Editing a nanobody against a Bacillaceae homeodomain-like protein

Target, a homeodomain-like domain-containing protein from Bacillaceae: MVKRNDDIRRSIRESGLHQWMVAEHLGISEATFTRWLRTEMSSERKRMVMDAIQELKRELAQREA

Starting nanobody binder, numbered sequentially along its chain: QVQLVESGGGVVQTGDSLMLSCTVSGHSSTFAAAGWFRQTPRKQREFVAAINVIDGSTIYGNSVKGRFTVSRDNAKNMVYLRMNSLKPEDTAVYFCAVAHNGRLARLEGGEPDYWGQGTQVTVSS

Structure prediction before any mutation:
Amino acid sequence: MVKRNDDIRRSIRESGLHQWMVAEHLGISEATFTRWLRTEMSSERKRMVMDAIQELKRELAQREA
Amino acid sequence: QVQLVESGGGVVQTGDSLMLSCTVSGHSSTFAAAGWFRQTPRKQREFVAAINVIDGSTIYGNSVKGRFTVSRDNAKNMVYLRMNSLKPEDTAVYFCAVAHNGRLARLEGGEPDYWGQGTQVTVSS
């Protein structure tokens, strides 16, 4: 069975992030973000979440430099 | 390219209401927070209001709390500022701003990702 939002789940995991980090970046609760993951997100919401992941990756890279 | 265009500014009288609109356009234009700032010639830019466009939560600057309301229409990629009980002290250029980060305190104290061009609001005595 393919999990809903597998692309998002994989991107978070492969980026070394946690779901709570993405939720915090978006200004929403972790519970809200977890609820989003249970139903395939719209294209627009997925783009917002993917942008948040990329911004978090850049912030982590800058902190390590 | 992301563009923010404010509209709705003008000249009104003390006590009037006015609604400003901000249209966000451009390829790949996503944001989690939007806000309004204002600037007078004599002062630095002042935070007015912000909204998390995901959950609808808001914060307001102390000088406008209770008089101004920020809202959004996500389907149209628009953000609004309804200004009630306007005073001469509200005279300023009002700027729309958006951020990919949705934490409103960060927008209030930090730098948004994109700024609008500004629209003049003048409140006469």
């Amino acid at each position: 069975m393919v999990k809903r939002n597998d692309d998002i789940r994989r991107s978070i995991r492969e980026s070394g992030l946690h779901q709570w980090m993405v939720a915090e970046h978006l200004g929403i609760s972790e519970a809200t973000f977890t609820r989003w993951l249970r139903t395939e997100m719209s294209s627009e919401r997925k783009r917002m979440v993917m942008d948040a992941i990329q911004e978090l990756k850049r912030e982590l890279a800058q902190r390590e430099a | 390219q992301v563009q923010l265009v404010e509209s709705g500014g003008g000249v009104v009288q003390t006590g009037d209401s006015l609604m400003l609109s901000c249209t966000v356009s451009g390829h790949s234009s996503t944001f989690a927070a939007a806000g309004w700032f204002r600037q007078t010639p004599r002062k630095q830019r002042e935070f007015v209001a912000a909204i998390n466009v995901i959950d609808g939560s808001t914060i307001y600057g102390n000088s406008v709390k209770g008089r101004f309301t920020v809202s959004r229409d996500n389907a149209k990629n628009m953000v609004y500022l309804r200004m009630n009980s306007l005073k001469p002290e509200d005279t300023a250029v009002y700027f729309c701003a958006v951020a990919h980060n949705g934490r409103l305190a960060r927008l209030e104290g930090g730098e948004p990702d994109y700024w609008g061009q500004g629209t003049q609001v003048t409140v006469s005595s």

All structures and binding effects here are computed predictions, not experimental measurements.

The starting design is our first reference, and the first mutant carries Ser28Gln and Gly102Leu. Ser28 in CDR1 has no steady contact, while Gly102 in CDR3 forms a backbone-to-backbone hydrogen bond with target His25. Binding drops, per the model. The mutant cannot be placed with confidence; leucine may crowd the close approach that glycine allows.

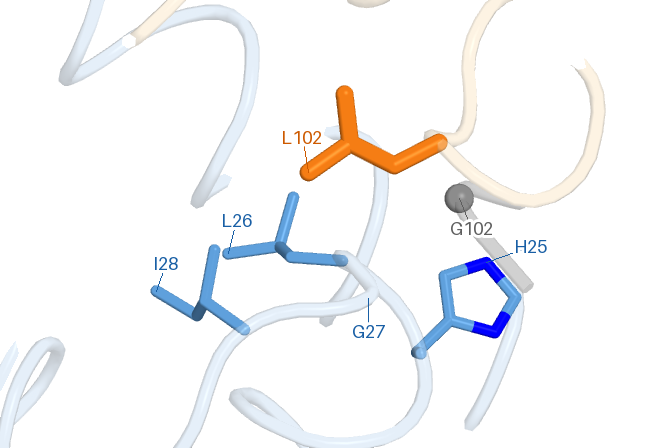
Gly102Leu beside target His25, Leu26, Gly27 and Ile28, with the old side chain gray, the new one orange and target residues blue. Throughout, dashed lines are the polar contacts of just the one model drawn; the text follows the consensus of the predictions, so the two can differ.

Next come Ser29Asn, Asn52Ser and Asn101Val. Ser29 grazes target Arg47, Asn52 in CDR2 hydrogen-bonds to the backbone of target Leu26 and Gly27, and Asn101 rests on and hydrogen-bonds to target His25. Our model estimates that these edits diminish binding. No reliable pose emerges, perhaps because shorter serine and nonpolar valine cannot reproduce the asparagines' bonds.

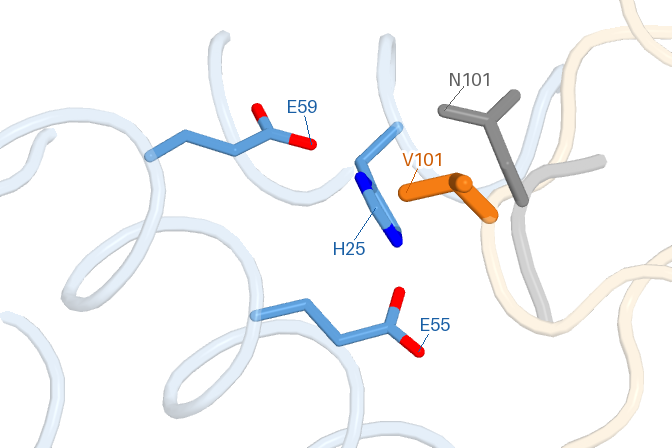
Asn101Val, laid onto the reference pose, near target His25, Glu55 and Glu59.

Ala32Val alters a CDR1 residue that brushes target Leu26, while Asn52Gln and Gly102Ser alter those bonded to the target's Leu26–Gly27 and His25 backbone, respectively. With these edits, the binder may well bind less avidly, the model predicts. Its placement is again uncertain. Backbone bonds need precise spacing, which larger side chains could upset.

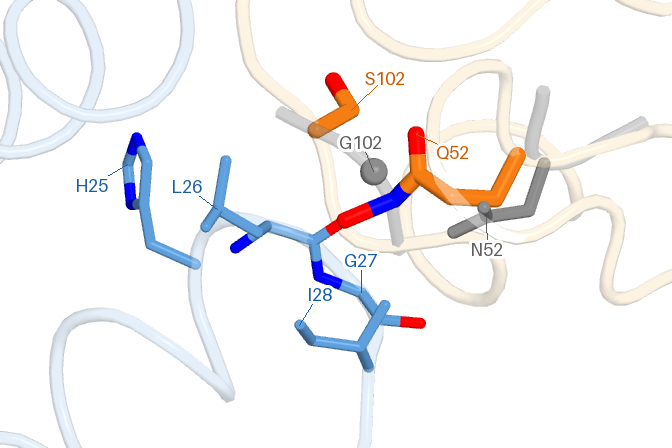
Asn52Gln and Gly102Ser beside target His25, Leu26, Gly27 and Ile28.

Now we try Ala32Leu and Asp55Thr. Ala32 only skims target Leu26, and Asp55 in CDR2 skims target Gly27 and Ile28. Predicted binding rises, and this mutant becomes the reference. Leu32 packs against target His25 and Leu26, and Thr55 against target Trp36. The pose shifts: binder Val53 meets target Met48 and binder His100 bonds to the target's His25 backbone, while binder Asn52 and Ile54 lose some contacts. Better nonpolar packing plausibly explains the gain, though the edits cannot be credited separately.

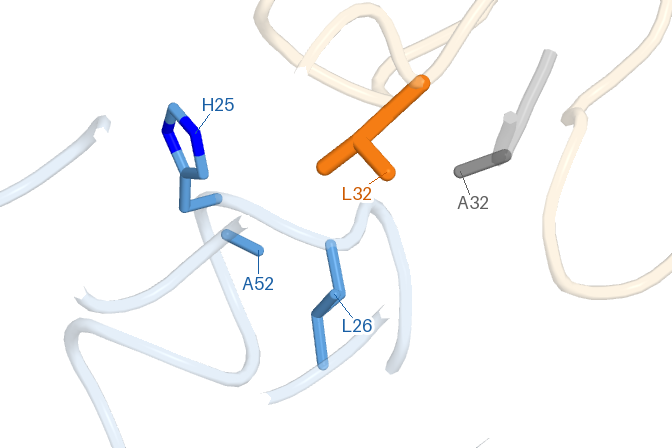
Ala32Leu near target His25, Leu26 and Ala52.

The next mutant combines Val53Leu, His100Arg and Asn101Ser. Val53 lies against target Met48, His100 hydrogen-bonds to target His25 and Glu55, and Asn101 now just grazes target His25. Our model estimates essentially no change in binding, so the reference stays. Arg100 forms a salt bridge with target Glu55 and Ser101 bonds to the His25 backbone, but binder Leu53 hardly reaches Met48 and binder Leu32 leaves His25. Gains and losses may cancel.

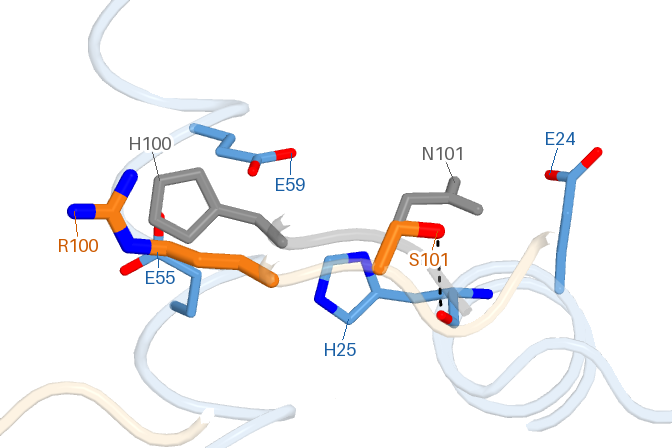
His100Arg and Asn101Ser near target Glu24, His25, Glu55 and Glu59.

Thr30Ser is paired with Arg103Ile. Thr30 in CDR1 rests on target Asp51 and Glu55, and Arg103 in CDR3 packs and forms a salt bridge with target Glu24. With this pair, the binder is predicted to bind more avidly, and both edits join the reference. Ser30 stays against Asp51 and Ile103 against Glu24, while binder Val53 loosens from target Met48. The salt bridge seems dispensable, but the contacts do not explain the gain.

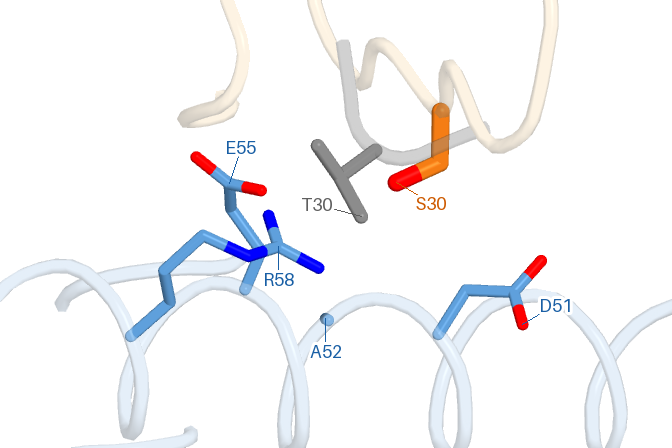
Thr30Ser near target Asp51, Ala52, Glu55 and Arg58.

We try Asn101Ser, Glu108Lys and Pro112Ile, all in CDR3. Only Asn101 has a steady contact, packing against target His25. Binding drops sharply, per the model. Ser101 scarcely reaches His25, the other two still make no lasting contact, and binder His100 gains a hydrogen bond to target Glu59. Lost packing may contribute, as may a change in loop shape without proline.

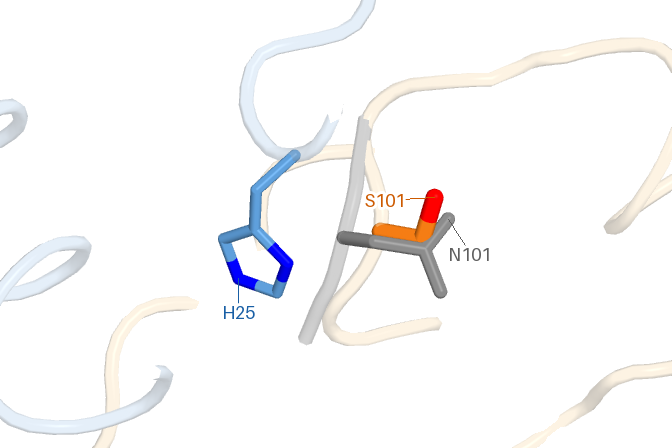
Asn101Ser beside target His25.

Another mutant pairs His100Ser with Asn101Ser. His100 bonds through the backbone to target His25 and leans on target Glu55, while Asn101 leans on His25. Our model estimates that binding is greatly diminished. The backbone bond survives, but both packing contacts fade, suggesting that two serines leave this surface underfilled. Ser101 was tolerated earlier alongside Arg100, so its effect probably depends on context.

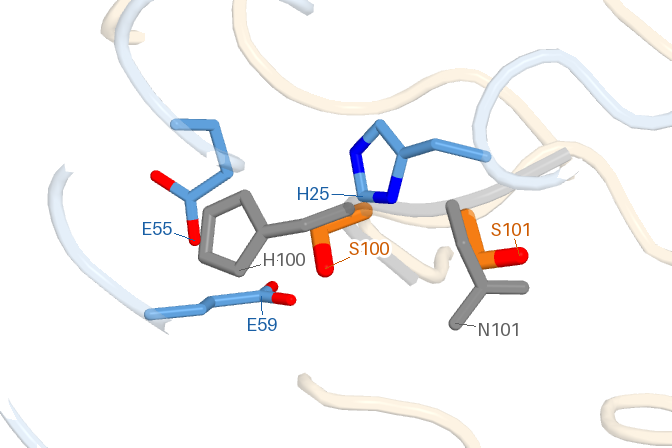
His100Ser and Asn101Ser near target His25, Glu55 and Glu59.

Ser30Thr restores threonine where serine touches target Asp51, and Asp113Asn neutralizes a CDR3 residue with no steady contact. With these edits, the binder may well bind just as before, the model predicts, and the reference stays. Thr30 also packs on Asp51, Asn113 remains unengaged, and binder Val53 regains target Met48. Either small hydroxyl side chain seems to suit position 30.

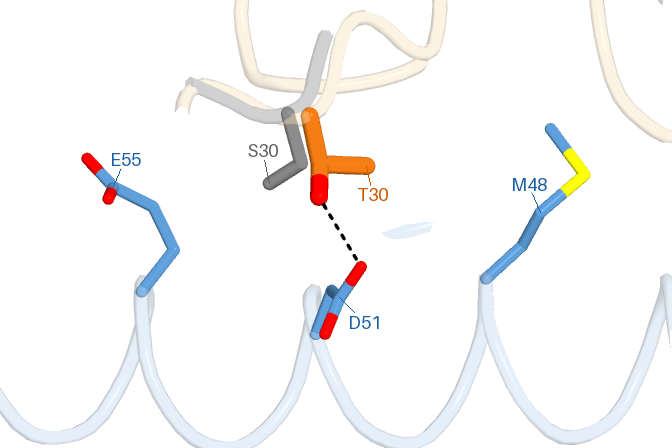
Ser30Thr near target Met48, Asp51 and Glu55.

We then try Ile103Asn and Pro112Ala. Ile103 sits against target Glu24, whereas Pro112 has no lasting contact. Predicted binding holds steady, and the reference is kept. Asn103 only brushes target Gly27 and Ala112 stays clear, but binder Arg106 forms a salt bridge with Glu24. That bridge may compensate for the lost packing.

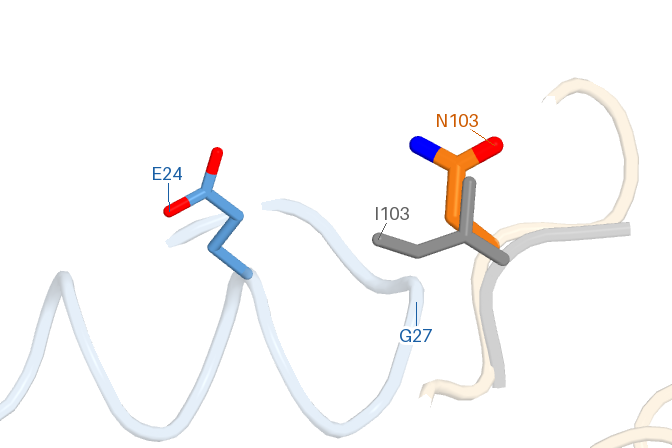
Ile103Asn near target Glu24 and Gly27.

Leu32Ile comes with Asn101Thr. Leu32 packs against target His25 and Leu26, and Asn101 against His25. Our model estimates that the pair diminishes binding. Ile32 keeps its partners and adds target Ala52, while Thr101 trades packing for a hydrogen bond to the His25 backbone. The contacts give no clear reason, though both new side chains branch near the backbone and may fit less comfortably.

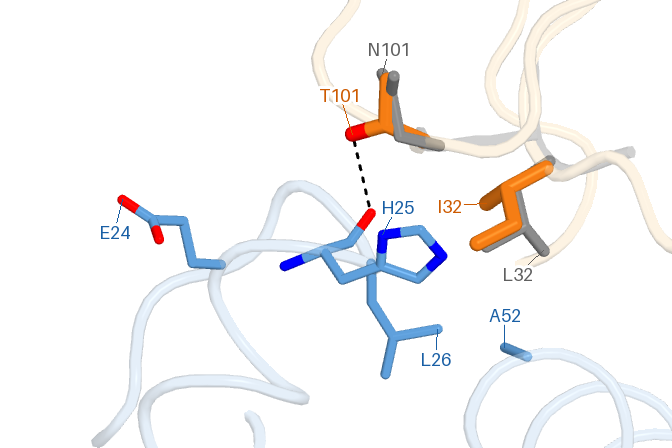
Leu32Ile and Asn101Thr near target Glu24, His25, Leu26 and Ala52.

Ser30Gln and Ile103Val replace the residues lying against target Asp51 and Glu24, respectively. With them, the binder is expected to bind less avidly. Gln30 merely skims target Glu55, and Val103 skims target Glu24 and Gly27. Glutamine may be too long to nestle beside Asp51, and nothing evidently replaces the packing on Glu24.

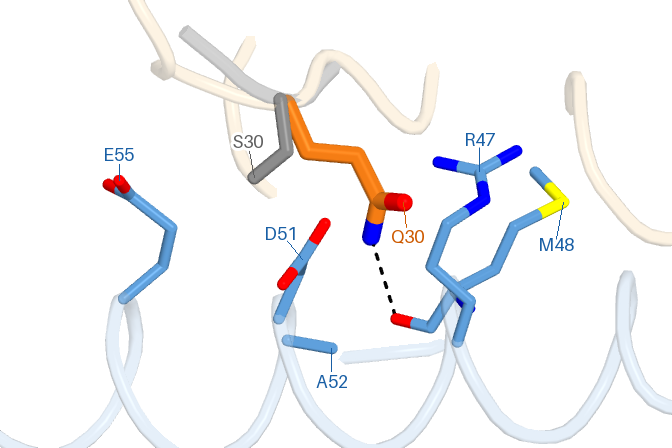
Ser30Gln near target Arg47, Met48, Asp51, Ala52 and Glu55.

We now try Val53Leu, His100Arg and Glu108Lys together. Val53 grazes target Met48, His100 contacts target His25 and Glu55, and Glu108 has no steady partner. Binding rises, per the model, and all three edits enter the reference. The edited positions keep much the same contacts, while binder Leu32 gains target Met48. Added positive charge may suit the target's acidic Glu55 and Glu59. The first two edits were neutral alongside Asn101Ser, but the reference differed then, so no single edit earns the credit.

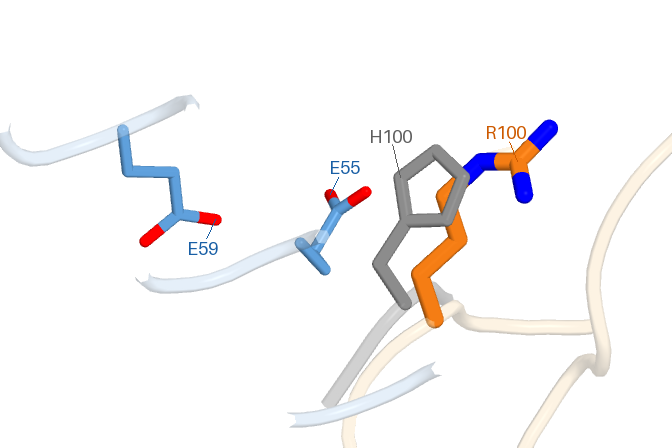
His100Arg near target Glu55 and Glu59.

The next edits are Ser30Arg, Arg100Lys and Gly102Leu. Ser30 now hydrogen-bonds to target Arg47 and Asp51 and packs against target Met48. Arg100 leans on target Glu55 and, like Gly102, makes a backbone bond with target His25. Our model estimates greatly diminished binding. It finds no dependable pose, possibly because bulky residues now occupy two snug positions.

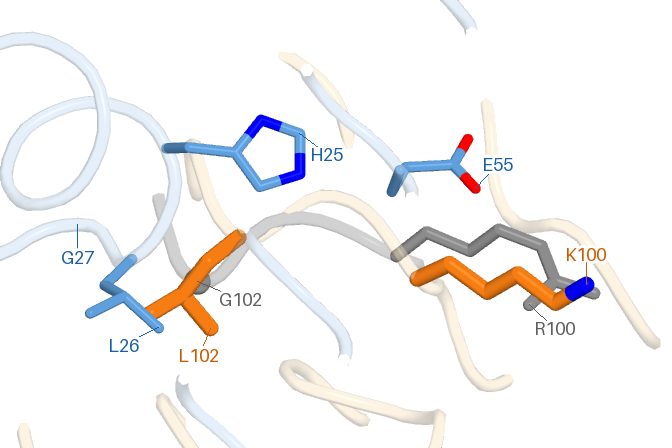
Gly102Leu and Arg100Lys near target His25, Leu26, Gly27 and Glu55.

Ser30Met and Leu32Tyr alter the serine bonded to target Arg47 and Asp51 and the leucine packed against target Leu26 and Met48. With these edits, the binder may well bind far less avidly, the model predicts. Tyr32 reaches further, adding target His25 and Ala52 and hydrogen-bonding to Asp51 and the backbone of Met48 and Ala52. However, Met30 loses serine's hydrogen bonds, and binder Arg100 leaves target Glu55. The extra bulk may displace better interactions than it creates.

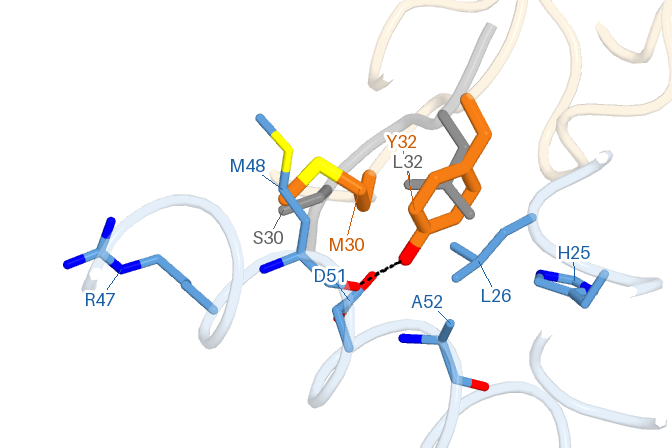
Leu32Tyr and Ser30Met near target His25, Leu26, Arg47, Met48, Asp51 and Ala52.

We try Asn52Asp, Thr55Glu and Arg100Tyr. Asn52 bonds to the target's Leu26 backbone, Thr55 rests on target Trp36, and Arg100 contacts target His25 and Glu55. Predicted binding drops steeply. The model cannot settle on a placement. Aspartate lacks asparagine's hydrogen-bond donor, and all three edits make the binder more negative against a rather acidic site; either could contribute.

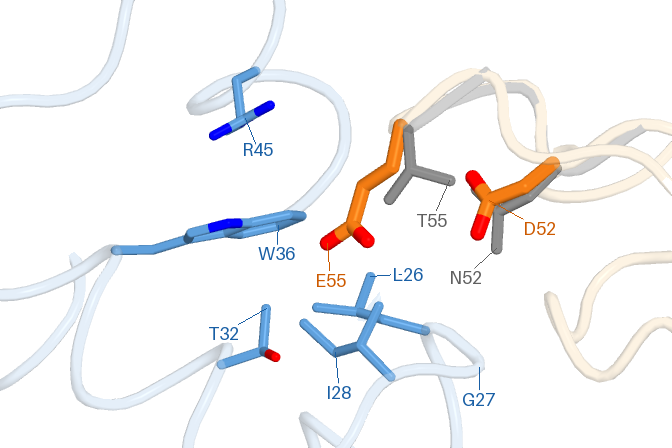
Thr55Glu and Asn52Asp, laid onto the reference pose, near target Leu26, Gly27, Ile28, Thr32, Trp36 and Arg45.

Leu32Ser is combined with Asn101Tyr. Leu32 covers target Leu26 and Met48, and Asn101 lies against target His25. Our model estimates that binding is much diminished. No trustworthy pose results; serine probably leaves the hydrophobic patch uncovered, and tyrosine may be too large beside His25.

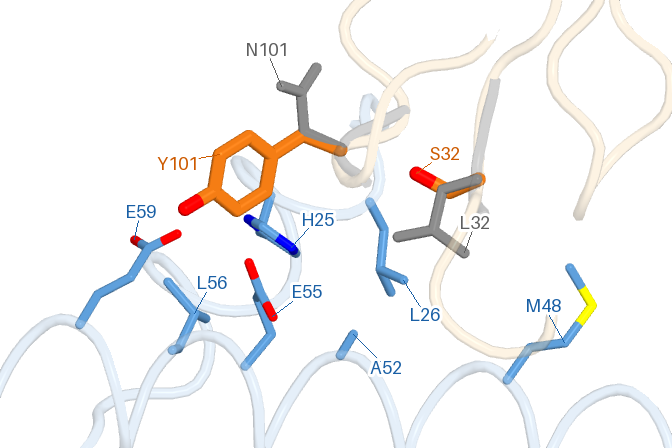
Asn101Tyr and Leu32Ser, laid onto the reference pose, near target His25, Leu26, Met48, Ala52, Glu55, Leu56 and Glu59.

Asn52Arg and Leu53Met change the residue bonded to the target's Leu26 backbone and its neighbor, which grazes target Met48. With this pair, the binder is predicted to bind far less avidly. Arg52 bonds to the backbone of target Gly27 instead, and Met53 still only grazes Met48. Contacts appear elsewhere, including a salt bridge from binder Arg100 to target Glu55, so the loss is not obvious from contacts, though the Leu26 bond may matter.

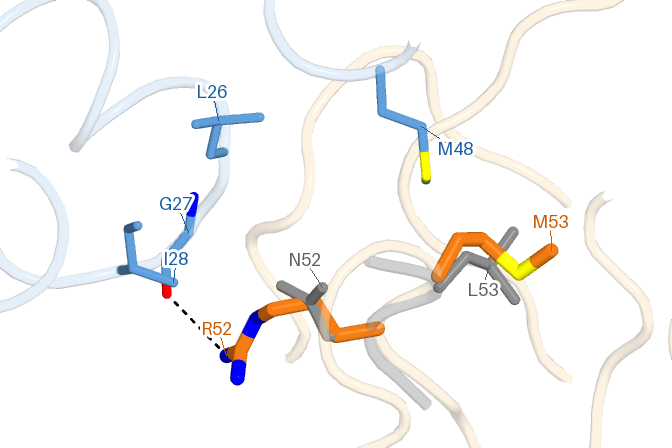
Asn52Arg and Leu53Met near target Leu26, Gly27, Ile28 and Met48.

The best design overall is the standing reference, carrying Thr30Ser, Ala32Leu, Val53Leu, Asp55Thr, His100Arg, Arg103Ile and Glu108Lys. It is predicted to bind far better than the start, with a moderately confident interface.

Final binder: QVQLVESGGGVVQTGDSLMLSCTVSGHSSSFLAAGWFRQTPRKQREFVAAINLITGSTIYGNSVKGRFTVSRDNAKNMVYLRMNSLKPEDTAVYFCAVARNGILARLKGGEPDYWGQGTQVTVSS

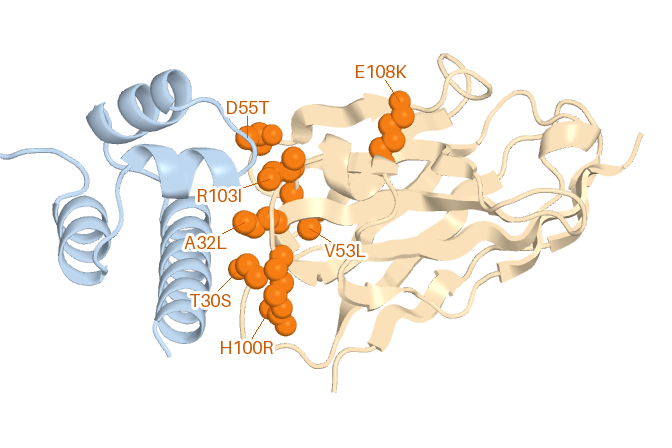
The final complex, with the target pale blue, the binder pale orange and side chains that differ from the start as orange spheres.

The predictions favor a binder that grips the target's backbone around His25 and Leu26 and covers the neighboring nonpolar surface. Binder Asn52 and Gly102 supply backbone-directed hydrogen bonds, and every mutant replacing either fares worse, although always alongside other edits. Leucine at binder position 32 covers target Leu26 and Met48, binder Ile54 packs against target Trp36, Arg45 and Met48, and binder Thr55 adds to the cover of Trp36.

On the polar side, the predictions favor serine or threonine at binder position 30 beside target Asp51, a long side chain such as arginine at 100 against target Glu55, and asparagine at 101 against target His25. Binder position 103, near target Glu24, appears more forgiving and need not be charged. The changes to avoid are bulk at 30 or 102, a much larger or smaller residue at 32, serines at both 100 and 101, and probably added negative charge at the interface.